Designing an antibody Fv against an anti-sigma F factor antagonist

The target is an anti-sigma F factor antagonist from an unclassified Eubacteriales bacterium, and the sequence shown may be one domain of it.

Target sequence: MKLVYKCIGKNMVVKFIGEIDHHQSKTVREEIDSVIYNDNIKNIIFDFSNVDFMDSSGIGMILGRYKKVEDKDGKIFLVNVRGNLDDIFKISGLYSVAQKYNTVSEALEVV

Starting Fv: VH: EVQLVESGGGLVKPGGSLKLSCAASGFTFSSYEMSWVRQTPEKRLEWVAMIRYNGSRKYYPDSVKGRFTISRDNAKNTLYLQMSSLRSEDTAMYYCARILLGGGFDYWGQGTLVTVSA VL: DIQMTQSPASQSASLGESVTITCLASQTVDIYVAWYQQKPGKSPQLLIYADDILKDGVPSRFSGSGSGTKFSFKISSLQAEDFVSYYCQQYSDIPWTFGGGTKLEIK

Predicted starting complex, target first:
């Protein structure tokens, strides 16, 4: 699994290449948290264009980042969410704390 | 209504083998990670095994790695735990548990007792 | 491996009082702590996950707080059914580990 990101102002766009699993989730969380602190990130846009499924470690990672940015009125956006992953996000209740959009550009328009 | 029903526990001698089953109903079994958790006679809770929704990855603590195998049959809505090389310290109530996608075990079965004794 | 040190091991209290149970993690576990209730002869039941999120249907007298390494679980206005056992659990790192438990007894 590889994490690729870009900062646009106070917005972090995060893309995953490969799978997040229970062994790798800590490293992913630490990398994102370092960027949030160092670049004073308010909003995170997670791009799932290369992700077909996610287990509880990945869902937990997103939920934890929501809590981290919530303190400064930040938002979590979930973009490029495809079929099966959309079902997982619905079942997990993740859409109650994060906003779904089709593309990164659409999410950036509302930040 | 989510239900998890374990079976297959019993009395076994050290070095023996036993296969536990867990019948799931009331939810889409193939969408959830599943786990076995045990409770010792001293009431300590210990995570034993976890399996991804499609079986592609399995996770174990060192205490059971190489001796226990978790598996699932999504067509039968059934979770399994194959135990071998059993030791007295494996004596416990074994619970089947569903993993909540935000974390934690949100539903547990009633448990099945495994006793390992000479 | 992350050890979860739960205290106290037992506590007495009266109906209507409040109690606090603490879990200390040997390393940071972020927010990934769950709390379980276990009635005698029954399996554990999830009350709280992700540090402070109540599972649907759990009474609001239960609450969680903390982050990093120190986590607290509080029961306000104790009811008769609350005098049972409670466990914390971290799910930050494999292997997932539980606290040693707290038995709550009526005075």

The site on the target combines two loop segments (E19, D21, H22 and H23; F53 to D55) with a helical surface. The helices present basic residues such as K26, R29, R65 and K67, small ones such as S56, G60 and S92, and the hydrophobic I59, L63, I88 and I91.

Binder residues are labelled heavy or light and numbered sequentially along each chain. Each variant is compared with the parent sequence, meaning the best design so far. None of these binders has been made or assayed, so all structures and binding effects are computed predictions.

1. Does heavy E33D/light Y32L outperform the parent sequence in binding the target? Prediction: No, it falls far short. In the parent, heavy E33 hydrogen-bonds to target H22 and S56, while light Y32 lies against target R29 and G60 and bonds to the G60 backbone. Aspartate has less reach than glutamate, and leucine has no hydroxyl. The variant cannot be placed reliably on the target, and either mutation could be responsible.

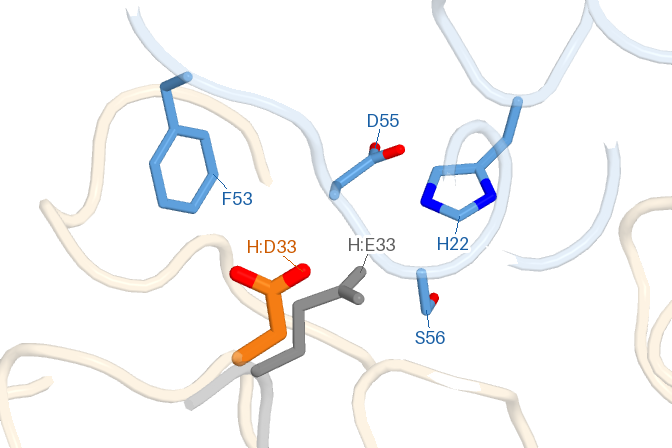
Heavy E33D, with the old side chain in gray, the new one in orange, and target H22, F53, D55 and S56 in blue. Dashes in these pictures mark polar contacts in a single prediction; some don't hold up in repeat predictions, and the text doesn't count them.

2. If heavy M50R/light S92Q is introduced, does binding go down? Prediction: Yes, it drops sharply. Heavy M50 rests against target H22, whereas arginine instead forms a salt bridge with target D55 and hydrogen bonds to S56 and S57. Light Q92 still bonds to target R29. Elsewhere, heavy E33 loses its bond to target H22, heavy Y59 leaves target H23, and light D30 loses its salt bridge to target R29. The new polar contacts apparently fail to repay that disruption.

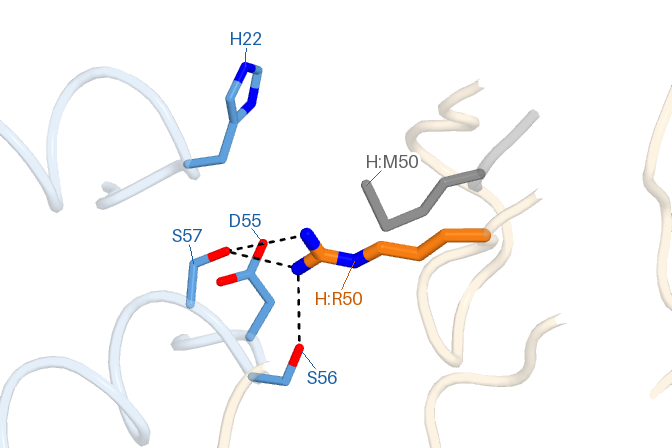
Heavy M50R beside target H22, D55, S56 and S57.

3. Is heavy Y59M/light I31L/light S92T an upgrade for binding? Prediction: No, it is a large downgrade. In the parent, heavy Y59 covers target H22 and H23, light I31 meets target G64 and K67, and light S92 bonds to target R29. Removing an aromatic ring from the histidine pair is one plausible cost, but there is no dependable model of this complex to check.

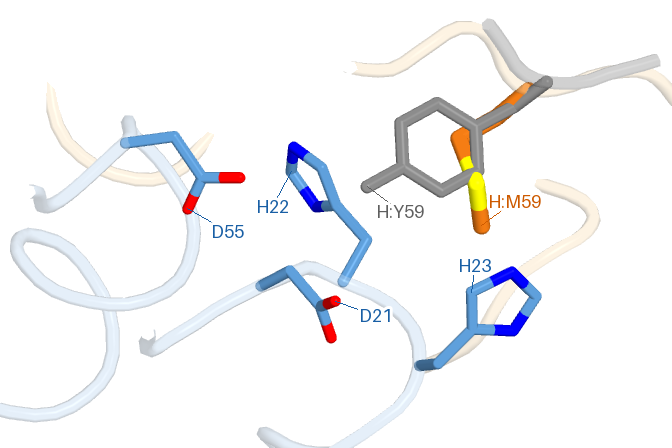
Heavy Y59M beside target D21, H22, H23 and D55.

4. Suppose heavy E33P/I99Q is introduced: what happens to binding? Prediction: It probably weakens greatly. Proline cannot supply the side-chain hydrogen bonds that heavy E33 makes to target H22 and S56. Heavy I99 only grazes target S56, though glutamine there might disturb CDR-H3. The bound arrangement is uncertain, so both explanations are tentative.

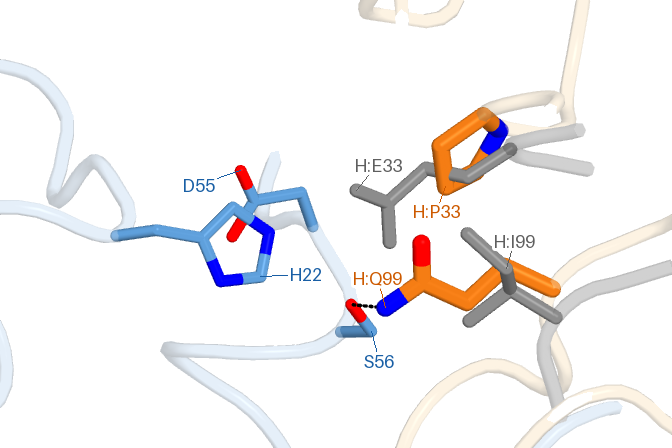
Heavy E33P/I99Q with target H22, D55 and S56.

5. Would you expect heavy L101W to loosen the binder's hold? Prediction: No, it tightens it. Heavy L101, in CDR-H3, touches target I59, I91 and S92. Tryptophan keeps I59 and S92 and extends to target D55, S56 and I88. Its broad ring probably covers this partly hydrophobic patch more fully, outweighing the loss of heavy E33's packing and heavy R52's salt bridge at target D55. This variant becomes the parent sequence.

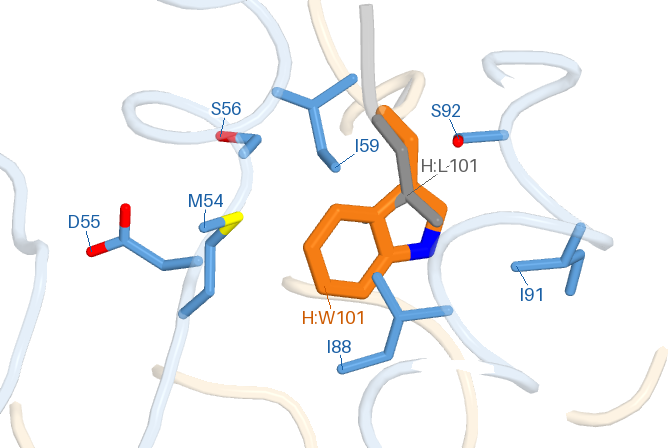
Heavy L101W among target M54, D55, S56, I59, I88, I91 and S92.

6. Is there any binding benefit from heavy Y53L/heavy G102S/light D51E? Prediction: Little benefit and little harm. Heavy L53 keeps the tyrosine's contact with target F53 but gives up target I88 and a hydrogen bond to N84. Heavy S102, like the glycine, only skims the target. Light E51 adds a salt bridge to target K67 where aspartate has no lasting contact. Gains and losses may cancel, and the parent sequence stays.

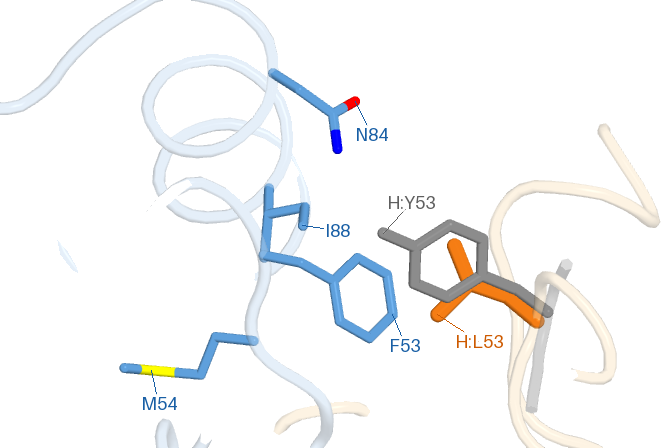
Heavy Y53L near target F53, M54, N84 and I88.

7. Does heavy Y53L/N54D/L100A outperform the parent sequence? Prediction: Yes, it binds better. Heavy L53 again keeps only target F53, heavy D54 loses the asparagine's faint touch on that residue, and heavy A100 brushes target S56 as leucine does. The gains lie elsewhere: heavy Y59 bonds to target D21, and heavy W101 reaches target I91. Smaller side chains may let the loops settle, but no single mutation can take the credit. All three are carried forward.

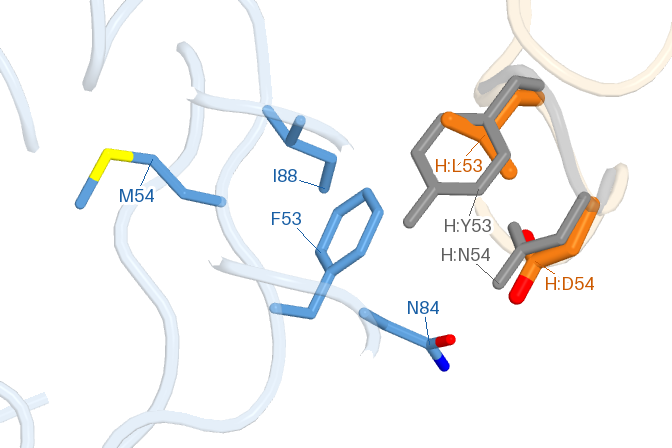
Heavy Y53L/N54D near target F53, M54, N84 and I88.

8. If heavy E33D is introduced alone, does binding go down? Prediction: Yes, it drops steeply. Aspartate keeps the hydrogen bonds to target S56 and remains near the like-charged target D55, but no longer bonds to target H22. Heavy Y59 also loses its bond to target D21, and a regained salt bridge from heavy R52 to target D55 does not compensate. Since the charge is unchanged, the likely issue is reach: glutamate's extra methylene lets it span H22 and S56.

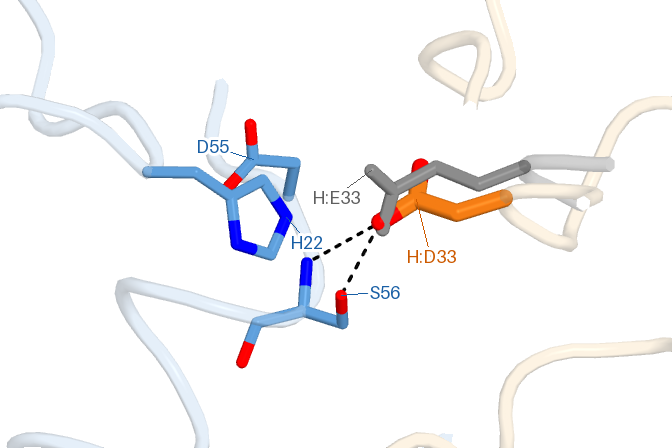
Heavy E33D with target H22, D55 and S56.

9. Is heavy E33F/heavy A100T/light D52G an upgrade for binding? Prediction: No, it is a major downgrade. Phenylalanine puts a bulky nonpolar ring where heavy E33 bonds to target H22 and S56, and glycine removes light D52's salt bridge to target K67. Heavy A100 has little contact to lose. The missing polar pairings are plausible causes, although the variant has no trustworthy bound structure.

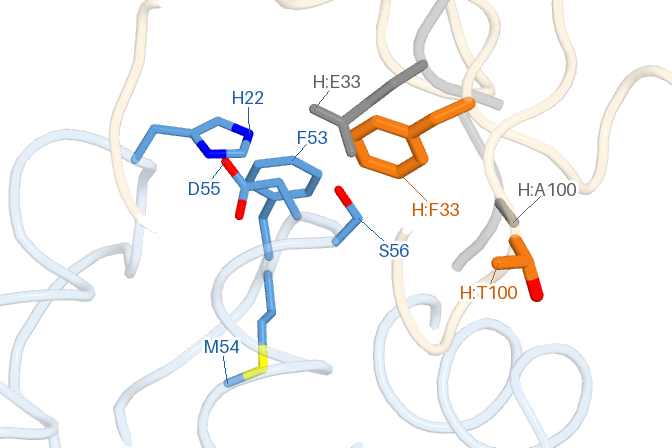
Heavy E33F/A100T with target H22, F53, M54, D55 and S56.

10. Suppose heavy R52F/light D93S is introduced: what happens to binding? Prediction: It probably becomes much weaker. In the parent, heavy R52 pairs with target E19 and leans on target F53, while light D93 pairs with target K26 and R29. Neutral replacements cannot form these salt bridges, which may explain the result. How the variant would sit on the target is unresolved.

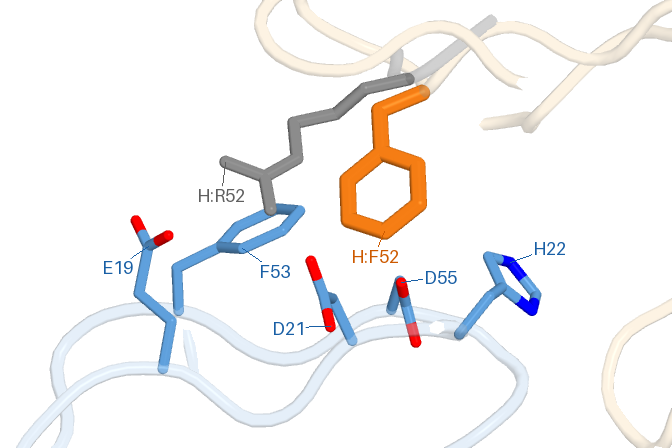
Heavy R52F with target E19, D21, H22, F53 and D55.

11. Would you expect heavy R52S/light Y91H to loosen the binder's hold? Prediction: Yes, it loosens. Serine loses both of heavy R52's partners, target E19 and F53, and heavy Y59's bond to target D21 disappears. Light position 91 makes no consistent target contact with either side chain. The arginine is therefore the likelier cause, though an indirect effect of light H91 remains possible.

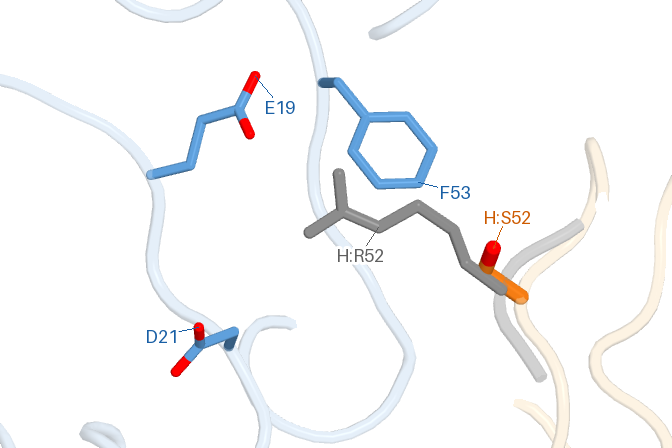
Heavy R52S beside target E19, D21 and F53.

12. Is there any binding benefit from heavy Y59K/light D30W? Prediction: None; it is a serious liability. Heavy Y59 offers a ring to target H22 and H23 and a hydrogen bond to D21, a combination lysine is unlikely to reproduce. Light D30 forms salt bridges with target R29 and R65, which tryptophan cannot do. Either loss could matter, and no reliable complex emerges to distinguish them.

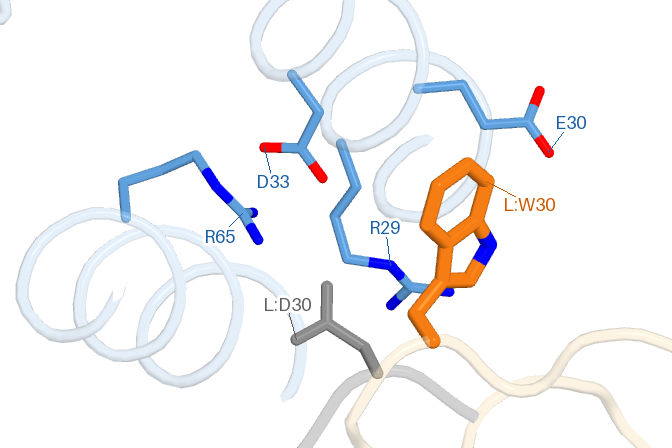
Light D30W near target R29, E30, D33 and R65.

13. Does heavy G102S/light Y32L outperform the parent sequence? Prediction: Yes, it binds more strongly. Heavy S102 rests against target S92, where glycine makes no lasting contact. Light L32 stays against target G60 but gives up the tyrosine's hydrogen bond and its contact with target R29. Heavy R52 gains a salt bridge to target D21 and light I31 reaches target L63, while heavy W101 leaves target I59 and light A50 loses a backbone bond to target K67. The pair seems to shift the fit favorably, suggesting that heavy E33D is the main problem in variant 1. Both mutations join the parent sequence.

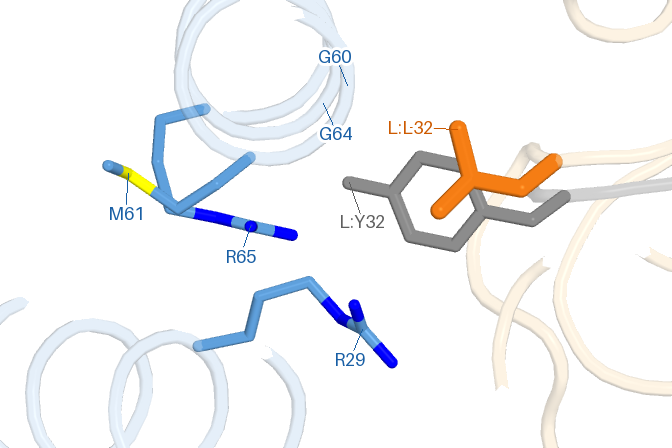
Light Y32L with target R29, G60, M61, G64 and R65.

14. If heavy R52G/Y59A/W101F is introduced, does binding go down? Prediction: Yes, by a wide margin. Glycine loses heavy R52's contacts with target E19, D21 and F53, and alanine loses heavy Y59's with target H22 and H23. Heavy F101 retains target I88 and I91 but not the tryptophan's reach to M54, D55, S56 and S92. All three side chains shrink, and the losses probably accumulate.

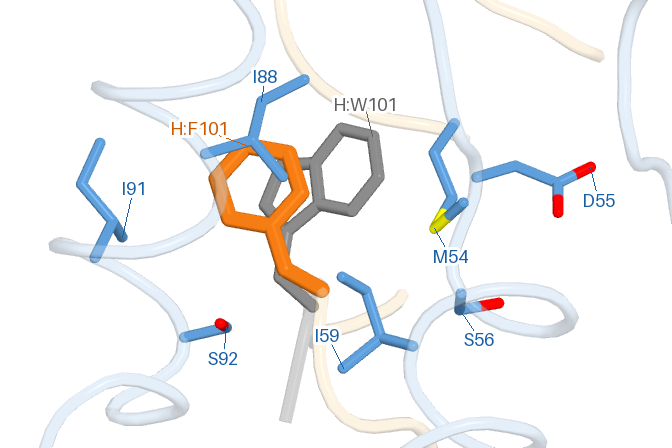
Heavy W101F among target M54, D55, S56, I59, I88, I91 and S92.

15. Is heavy S102N/light D30Q/light I53Y an upgrade for binding? Prediction: No, it is a downgrade. Heavy N102 keeps the contact with target S92, and light Y53 lies against target L63 and K67, where isoleucine only grazes L63. However, light Q30 trades salt bridges with target R29 and R65 for hydrogen bonds to target D33 and R65, and light I94 leaves target H22. The lost charge pairing plausibly outweighs the added packing.

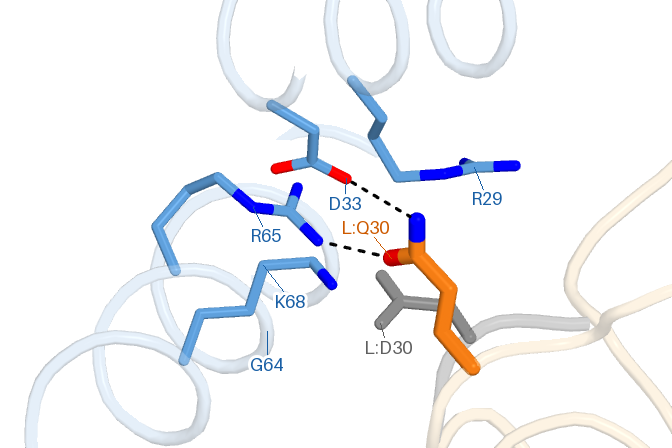
Light D30Q near target R29, D33, G64, R65 and K68.

The best design overall is variant 13, which carries heavy Y53L/N54D/L100A/L101W/G102S and light Y32L. It is predicted to bind far better than the starting Fv, and its interface is modelled with confidence.

Final Fv: VH: EVQLVESGGGLVKPGGSLKLSCAASGFTFSSYEMSWVRQTPEKRLEWVAMIRLDGSRKYYPDSVKGRFTISRDNAKNTLYLQMSSLRSEDTAMYYCARIAWSGGFDYWGQGTLVTVSA VL: DIQMTQSPASQSASLGESVTITCLASQTVDILVAWYQQKPGKSPQLLIYADDILKDGVPSRFSGSGSGTKFSFKISSLQAEDFVSYYCQQYSDIPWTFGGGTKLEIK

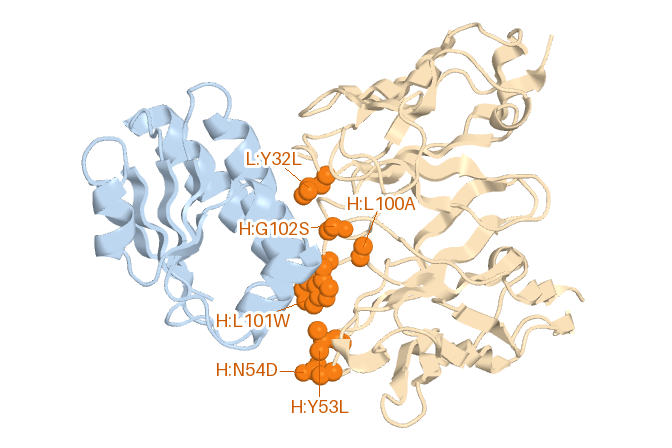
The final complex, with the target in pale blue, the binder in pale orange, and side chains that differ from the start as orange spheres.

The predictions most clearly favor two residues, each supported by a single mutation. Heavy 33 favors glutamate, long enough to link target H22 and S56, and heavy 101 favors tryptophan, broad enough to cover the surface from target M54 to I88, I91 and S92.

Combined mutations add less direct support for arginine at heavy 52 facing target E19 and D21, and for methionine at heavy 50 and tyrosine at heavy 59 around target H22. They also favor aspartates at light 30, 52 and 93 opposite the target's basic K26, R29, R65 and K67. Leucines at heavy 53 and light 32, aspartate at heavy 54, alanine at heavy 100 and serine at heavy 102 are favored in the combinations tried.

The changes to avoid, according to these predictions, are shortening or replacing heavy E33, stripping the packing from target H22 and H23, and neutralizing the salt bridges on either chain. A new contact is a doubtful bargain when it displaces these.